# Fitting two helices to a MoaD/ThiS family protein

The site on this bacterial MoaD/ThiS family protein poses a problem of mixed chemistry. Alanine, isoleucine, leucine and proline offer a greasy surface, but acidic side chains lie right beside it. A binder has to cover the nonpolar part while accommodating charges that are costly to take out of water.

The target sequence: MESNWDGSASPFQKERKLAHVTLPRSLSEKVEGELELEVDARNVRALIRALDLRFPGIGEILSGQTAVAIDGEILSEAGIEPLSAQSEVHFLPRVGGG

The starting design, a 75-residue minibinder: LRRLLERIGYYIVYLEELGDFRNARRLRRLMDRLSRRPSRRLKREIVRVAREIARRLGSRFLRRMTRHIRREAAR

Backbone model:
Amino acid sequence: MESNWDGSASPFQKERKLAHVTLPRSLSEKVEGELELEVDARNVRALIRALDLRFPGIGEILSGQTAVAIDGEILSEAGIEPLSAQSEVHFLPRVGGG
Amino acid sequence: LRRLLERIGYYIVYLEELGDFRNARRLRRLMDRLSRRPSRRLKREIVRVAREIARRLGSRFLRRMTRHIRREAAR
Repeated sequence: MESNWDGSASPFQKERKLAHVTLPRSLSEKVEGELELEVDARNVRALIRALDLRFPGIGEILSGQTAVAIDGEILSEAGIEPLSAQSEVHFLPRVGGG
Repeated sequence: LRRLLERIGYYIVYLEELGDFRNARRLRRLMDRLSRRPSRRLKREIVRVAREIARRLGSRFLRRMTRHIRREAAR
């Protein structure tokens, strides 16, 4: 079975939907300064899982201590929210000093 | 009103993440006034200020946040 991810200059790489993700500055040490990333994920739950695999431990922080905004909209139930091509995803500190 | 204040709050948080503390304070003063005495005039002023900030910073994200604030303010 051939993988869709092979690193070559395949024309199908342009059909992959990479979300642009911005993490809050408070996570800088945990992500070694990578506060802006492009991640291939179909929804926010998958996005958080991918980020946690890359930086173990941040998944709990993203799930519990941040709010998610997609294209400027703050989401009340972010885990199931689908992502589209070039979605702009921001994880922001939760309002109220949490 | 609660949802509107929450959206304005996140606009302010994003400005603080950008380091634009002057505009963050500007909007916080308006938000505090709205929270104490809601009015359509204050809602319109907040939308106008948010739109201006997004334009001056050239931020597509802030422009989109402003759109959501405007929709919530109209309810």

All structures and outcomes here are computed predictions, not measurements.

The binder's helix 1 lies against the target's L92, P93 and V95 and reaches R25. Helix 4 faces the target's D71–G72–E73 loop and nearby E88. Mutations always refer to the binder, and each mutant is compared with the working design, the best so far, which at first is the starting sequence.

## The two helices and their aromatic side chains

On this prediction, F61L/R64Y would make binding weaker. In helix 4, F61 spreads across the target's A69, D71, G72, E88 and H90, whereas leucine reaches only H90. Y64 still rests against the target's D71 but cannot keep arginine's salt bridge. Binder M65 also loses touch with the target's G72, and new polar contacts from binder R7 and H68 to the target's E73 apparently fail to compensate.

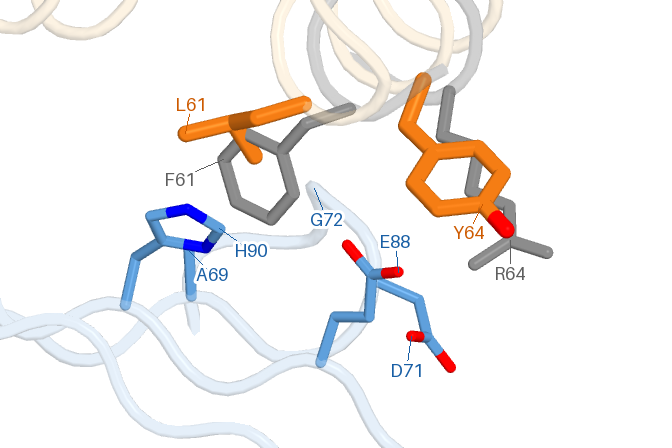
F61L/R64Y near target A69, D71, G72, E88 and H90, with old side chains in gray, new ones in orange and target residues in blue. Dashes in these pictures mark polar contacts in a single prediction; the description keeps to bonds found in a majority of the models.

A binder carrying Y14W/E17L is predicted to fall far short of the working design. In helix 1, Y14 sits against the target's H90, while E17 lies along P24 and P93 and hydrogen-bonds to the backbone of R25. The mutant has no reliable placement on the target. Tryptophan may be too bulky, and leucine's side chain cannot make that hydrogen bond, but the two effects cannot be separated.

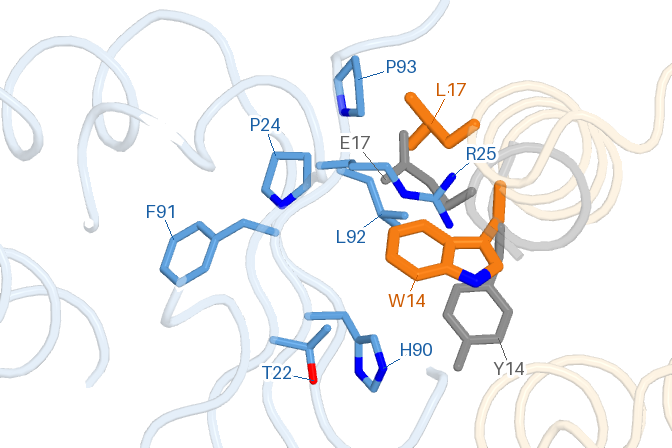
Y14W/E17L with target P24, R25, H90, L92 and P93.

With Y10I, the binder is expected to bind much less avidly. Y10, also in helix 1, nestles among the target's A67, I74, L92, R94 and V95 and hydrogen-bonds to the V95 backbone. With isoleucine there, no convincing complex emerges. A shorter, branched side chain probably cannot replace either the broad ring or its polar tip.

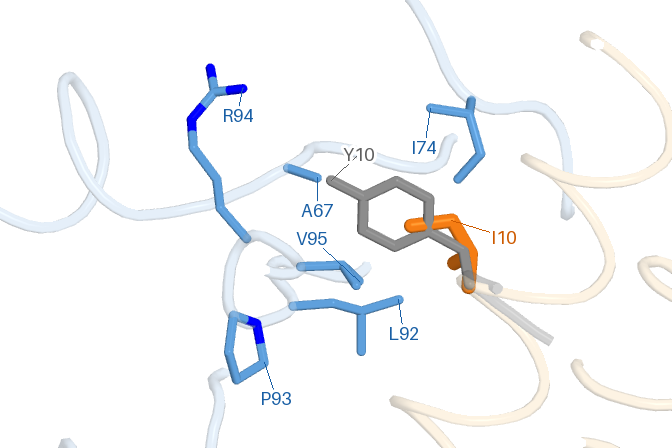
Y10I with target A67, I74, L92, R94 and V95.

The F61L variant, modelled with the target, seems about as good a binder as the working design, and is not adopted. Leucine again keeps only the contact with the target's H90, and the contacts do not explain why this costs so little. The result points to R64Y, with its lost salt bridge, as the likelier problem in F61L/R64Y.

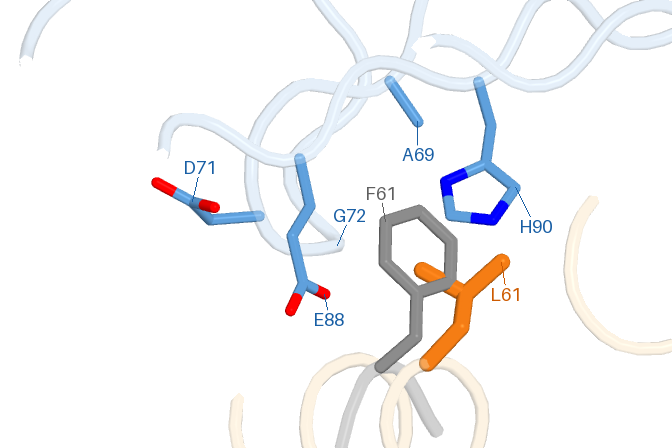
F61L with target A69, D71, G72, E88 and H90.

E16S/R60E is predicted to disfavor complex formation. Binder E16 only grazes the target's R25, and serine makes no lasting contact. In helix 4, R60 forms a salt bridge with the target's E88, which disappears when glutamate puts a like charge in its place. The charge reversal is the more plausible cause, though it is not tested alone.

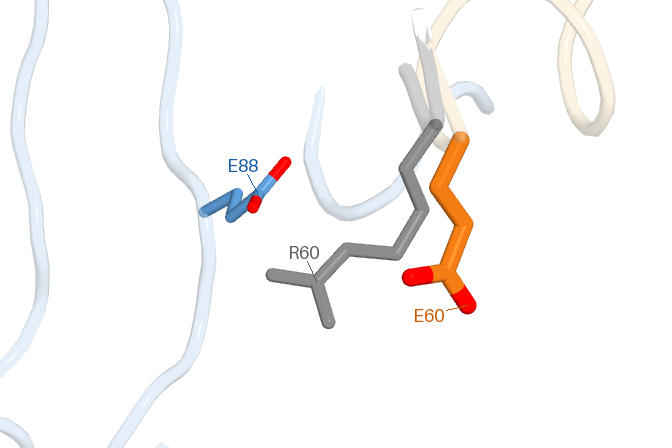
R60E with target E88.

When Y10I/E17L is introduced, predicted binding declines sharply. Helix 1 gives up the side chains that hydrogen-bond to the target's backbone at V95 and R25, and the binder finds no dependable position. Because Y10I is so damaging by itself, this says little about position 17.

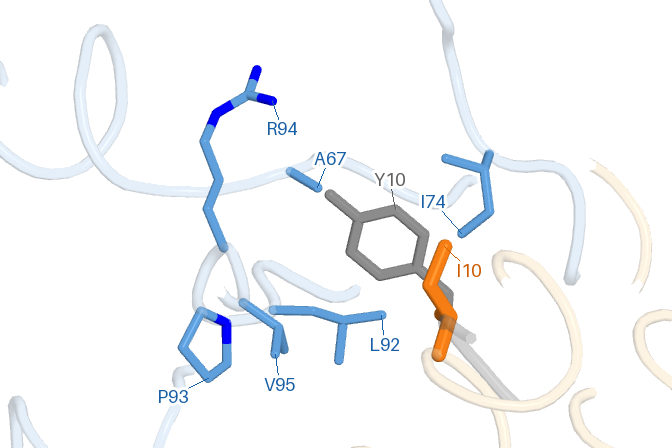
Y10I with target A67, I74, L92, R94 and V95.

## The acidic loop and the neighboring hydrophobic patch

H68K/A74R is predicted to weaken binding. Binder H68, in helix 4, lies against the target's G72 and E73, and lysine trades that packing for a salt bridge with E73. Binder position 74 makes no persistent contact as alanine or arginine. An exposed salt bridge may be worth less than a ring covering the loop, although an indirect effect of A74R remains possible.

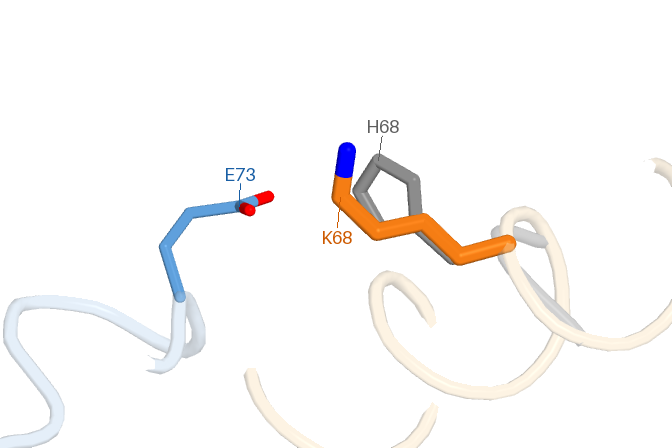
H68K with target E73, the old binder superimposed on the new pose.

The Y10H binder trails the working design by a wide margin in predicted binding, with no trustworthy docked arrangement. Histidine keeps a ring, but a smaller, more polar one. It probably neither fills the space among the target's A67, I74 and L92 nor reaches the V95 backbone as tyrosine does.

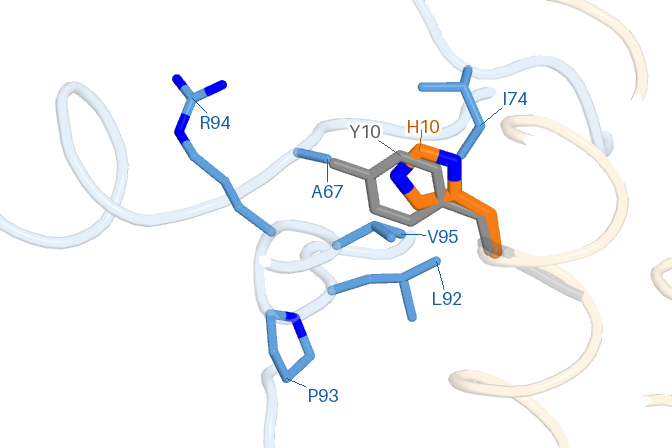
Y10H with target A67, I74, L92 and V95.

With Y14F/F61R, the binder is expected to hold the target far more loosely. Both original rings touch the target's H90, and the mutant yields no credible complex. Y14F removes only a hydroxyl, whereas F61R brings a charge to a partly nonpolar spot by the target's A69 and G72. Arginine is the stronger suspect, but the pair cannot establish that.

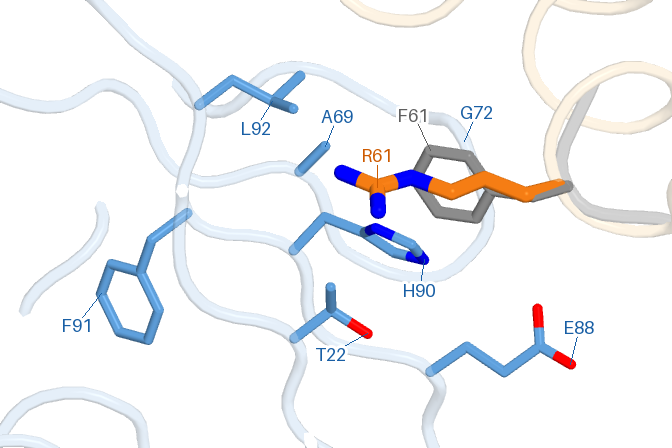
Y14F/F61R superimposed on the earlier design's pose, showing F61R with target A69, G72, E88 and H90.

The modelled G9L/H68F variant appears to be a stronger binder and becomes the working design. In helix 1, G9 hardly reaches the target's V95, while leucine settles against it and is also a better helix former. F68 covers the target's G72 and E73 as histidine did, with a less polar ring, and binder Y14 gains contact with the target's L92. Extra nonpolar burial could explain the gain, though neither mutation can claim it alone.

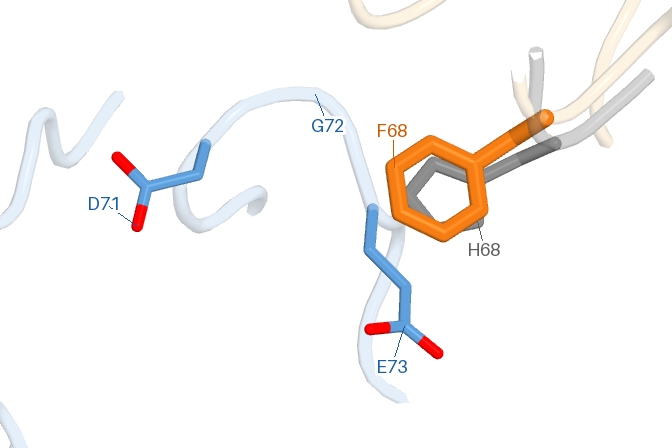
H68F with target D71, G72 and E73.

## The strand surface around H90 and L92

In the model, Y10I/F61H strongly disfavors complex formation. The binder loses the tyrosine that fits against the target's I74, L92 and V95, and its ring over A69 and G72 becomes smaller and more polar. No well-defined complex remains. Y10I could account for this alone, so the effect of histidine stays unknown.

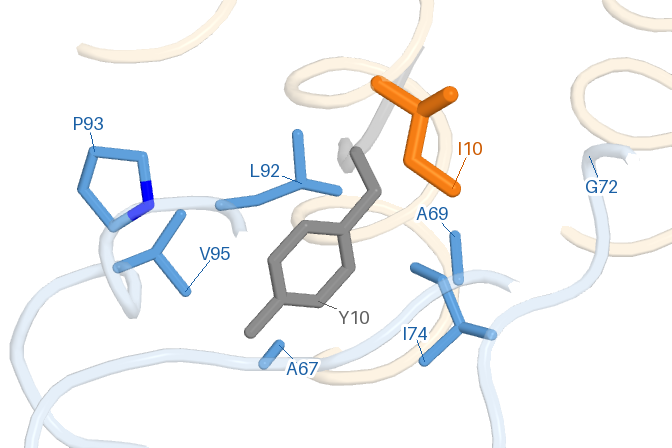
Y10I with target A67, I74, L92 and V95.

When Y10L/Y14E enters the working design, computed binding drops steeply and the binder's position becomes uncertain. Leucine, like isoleucine, lacks the ring and hydroxyl of Y10. Glutamate replaces the ring lying on the target's H90 and L92 with a charge that would be expensive to bury. Either change could be responsible.

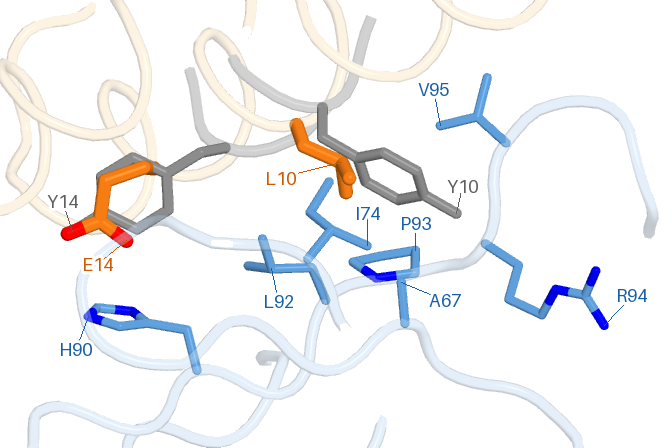
Y10L/Y14E with target A67, I74, H90, L92 and V95.

On this prediction, Y14F would strengthen binding, and it is carried forward. Phenylalanine keeps the contacts with the target's H90 and L92, while binder F61 now also reaches the target's I70. The tyrosine hydroxyl has no evident partner across the interface, so removing it may allow a closer fit. This also deepens the suspicion on F61R in the earlier pair, although the background differs.

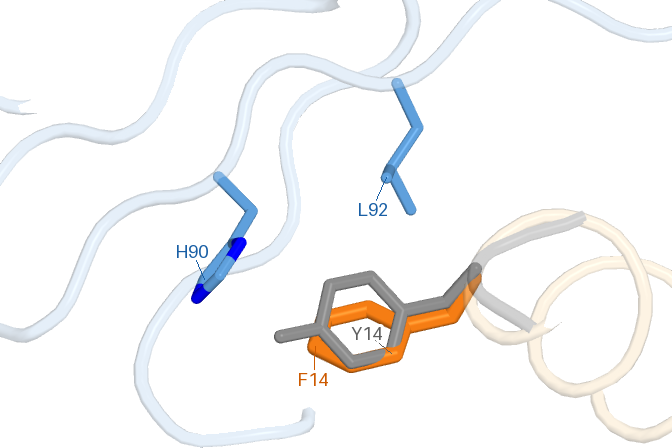
Y14F with target H90 and L92.

A binder carrying F14Y/F68H is expected to underperform the working design. The restored residues touch the same partners, the target's H90 and L92 from position 14 and G72 and E73 from position 68. However, binder R60 loses its salt bridge with the target's E88, and binder F61 loses the target's I70. The more polar rings may seat the helices less well, which agrees with the Y14F result without isolating position 68.

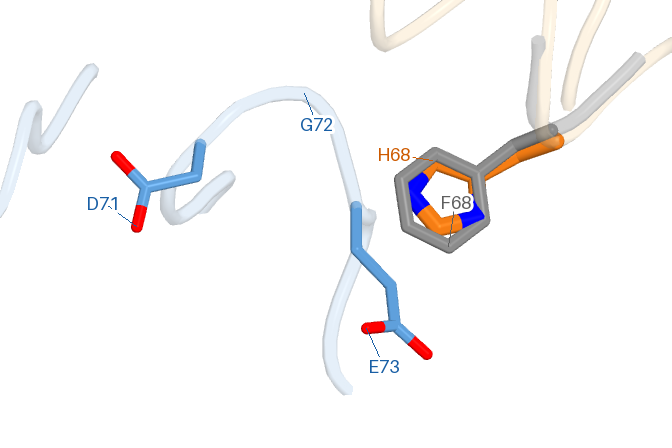
F68H with target D71, G72 and E73.

## Helix 4 at D71 and G72

With L1Q/R64K, the binder is predicted to bind more avidly, and both mutations join the working design. Position 1, at the binder's N-terminus, has no stable target contact before or after. K64 lies against the target's D71 and forms a salt bridge with it, just as arginine did. The contacts do not explain the gain or show which mutation supplies it.

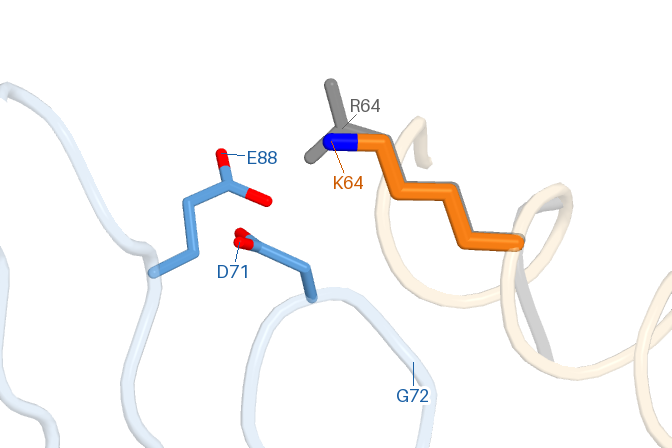
R64K with target D71, G72 and E88.

In the model, the K64F variant looks like a much weaker binder. Phenylalanine still touches the target's D71, but the salt bridge is gone. Together with the earlier tyrosine, this suggests that position 64 needs a positive charge: a neutral ring crowds the carboxylate without offering it a partner.

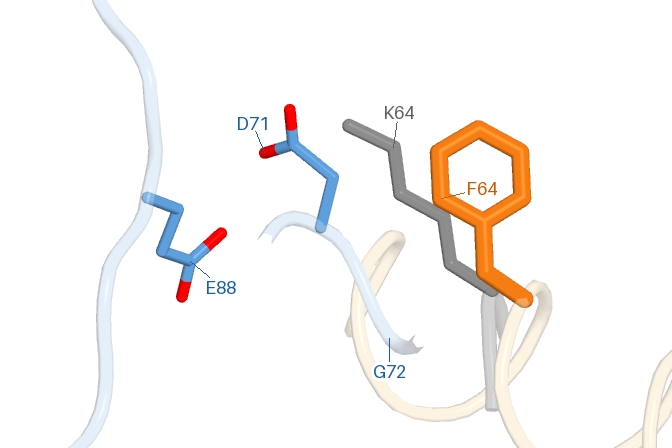
K64F with target D71, G72 and E88.

F61Y/M65R is expected to work heavily against complex formation, leaving no convincing bound arrangement. Binder F61 fits against the target's A69 through G72 as well as E88 and H90, and M65 rests on G72. An added hydroxyl may not fit that space, or arginine may be a poor substitute for methionine's nonpolar cover. The pair does not tell us which.

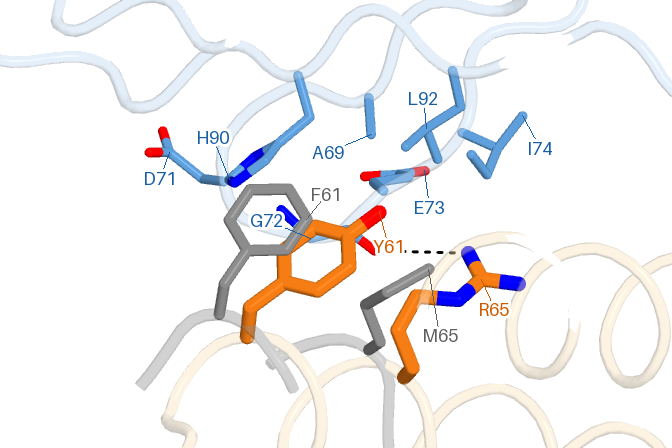
F61Y/M65R with target A69, D71, G72, E73 and H90.

## What this target wants from a binder

The best design overall carries L1Q/G9L/Y14F/R64K/H68F. It is predicted to bind far better than the start, with a confidently modelled interface.

Its sequence: QRRLLERILYYIVFLEELGDFRNARRLRRLMDRLSRRPSRRLKREIVRVAREIARRLGSRFLRKMTRFIRREAAR

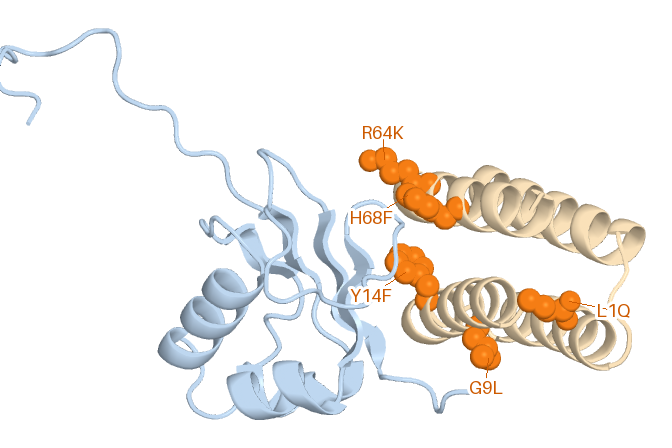
The whole final complex, with the target in pale blue, the binder in pale orange and side chains that differ from the start as orange spheres.

On helix 1, the predictions favor tyrosine at position 10, filling the target's A67/I74/L92 patch and hydrogen-bonding to the V95 backbone. Every mutant that replaces it fares far worse. Position 14 prefers phenylalanine to tyrosine against the target's H90 and L92. Binder L9 and V13 add nonpolar cover on the target's V95 and P93, and binder E17 hydrogen-bonds to the target's R25, though none of these is tested alone.

On helix 4, the predictions favor a positive charge at position 64 for the target's D71, and probably at 60 for its E88. Nonpolar side chains at 61, 65 and 68 cover the target's surface around G72, with leucine tolerated at 61 in the starting design.

The changes to avoid are a smaller side chain at 10 and a neutral ring at 64. On the less certain evidence of paired mutations, the predictions also discourage added polarity at 14, 61 or 65, an acid at 60, and trading the ring at 68 for a salt bridge.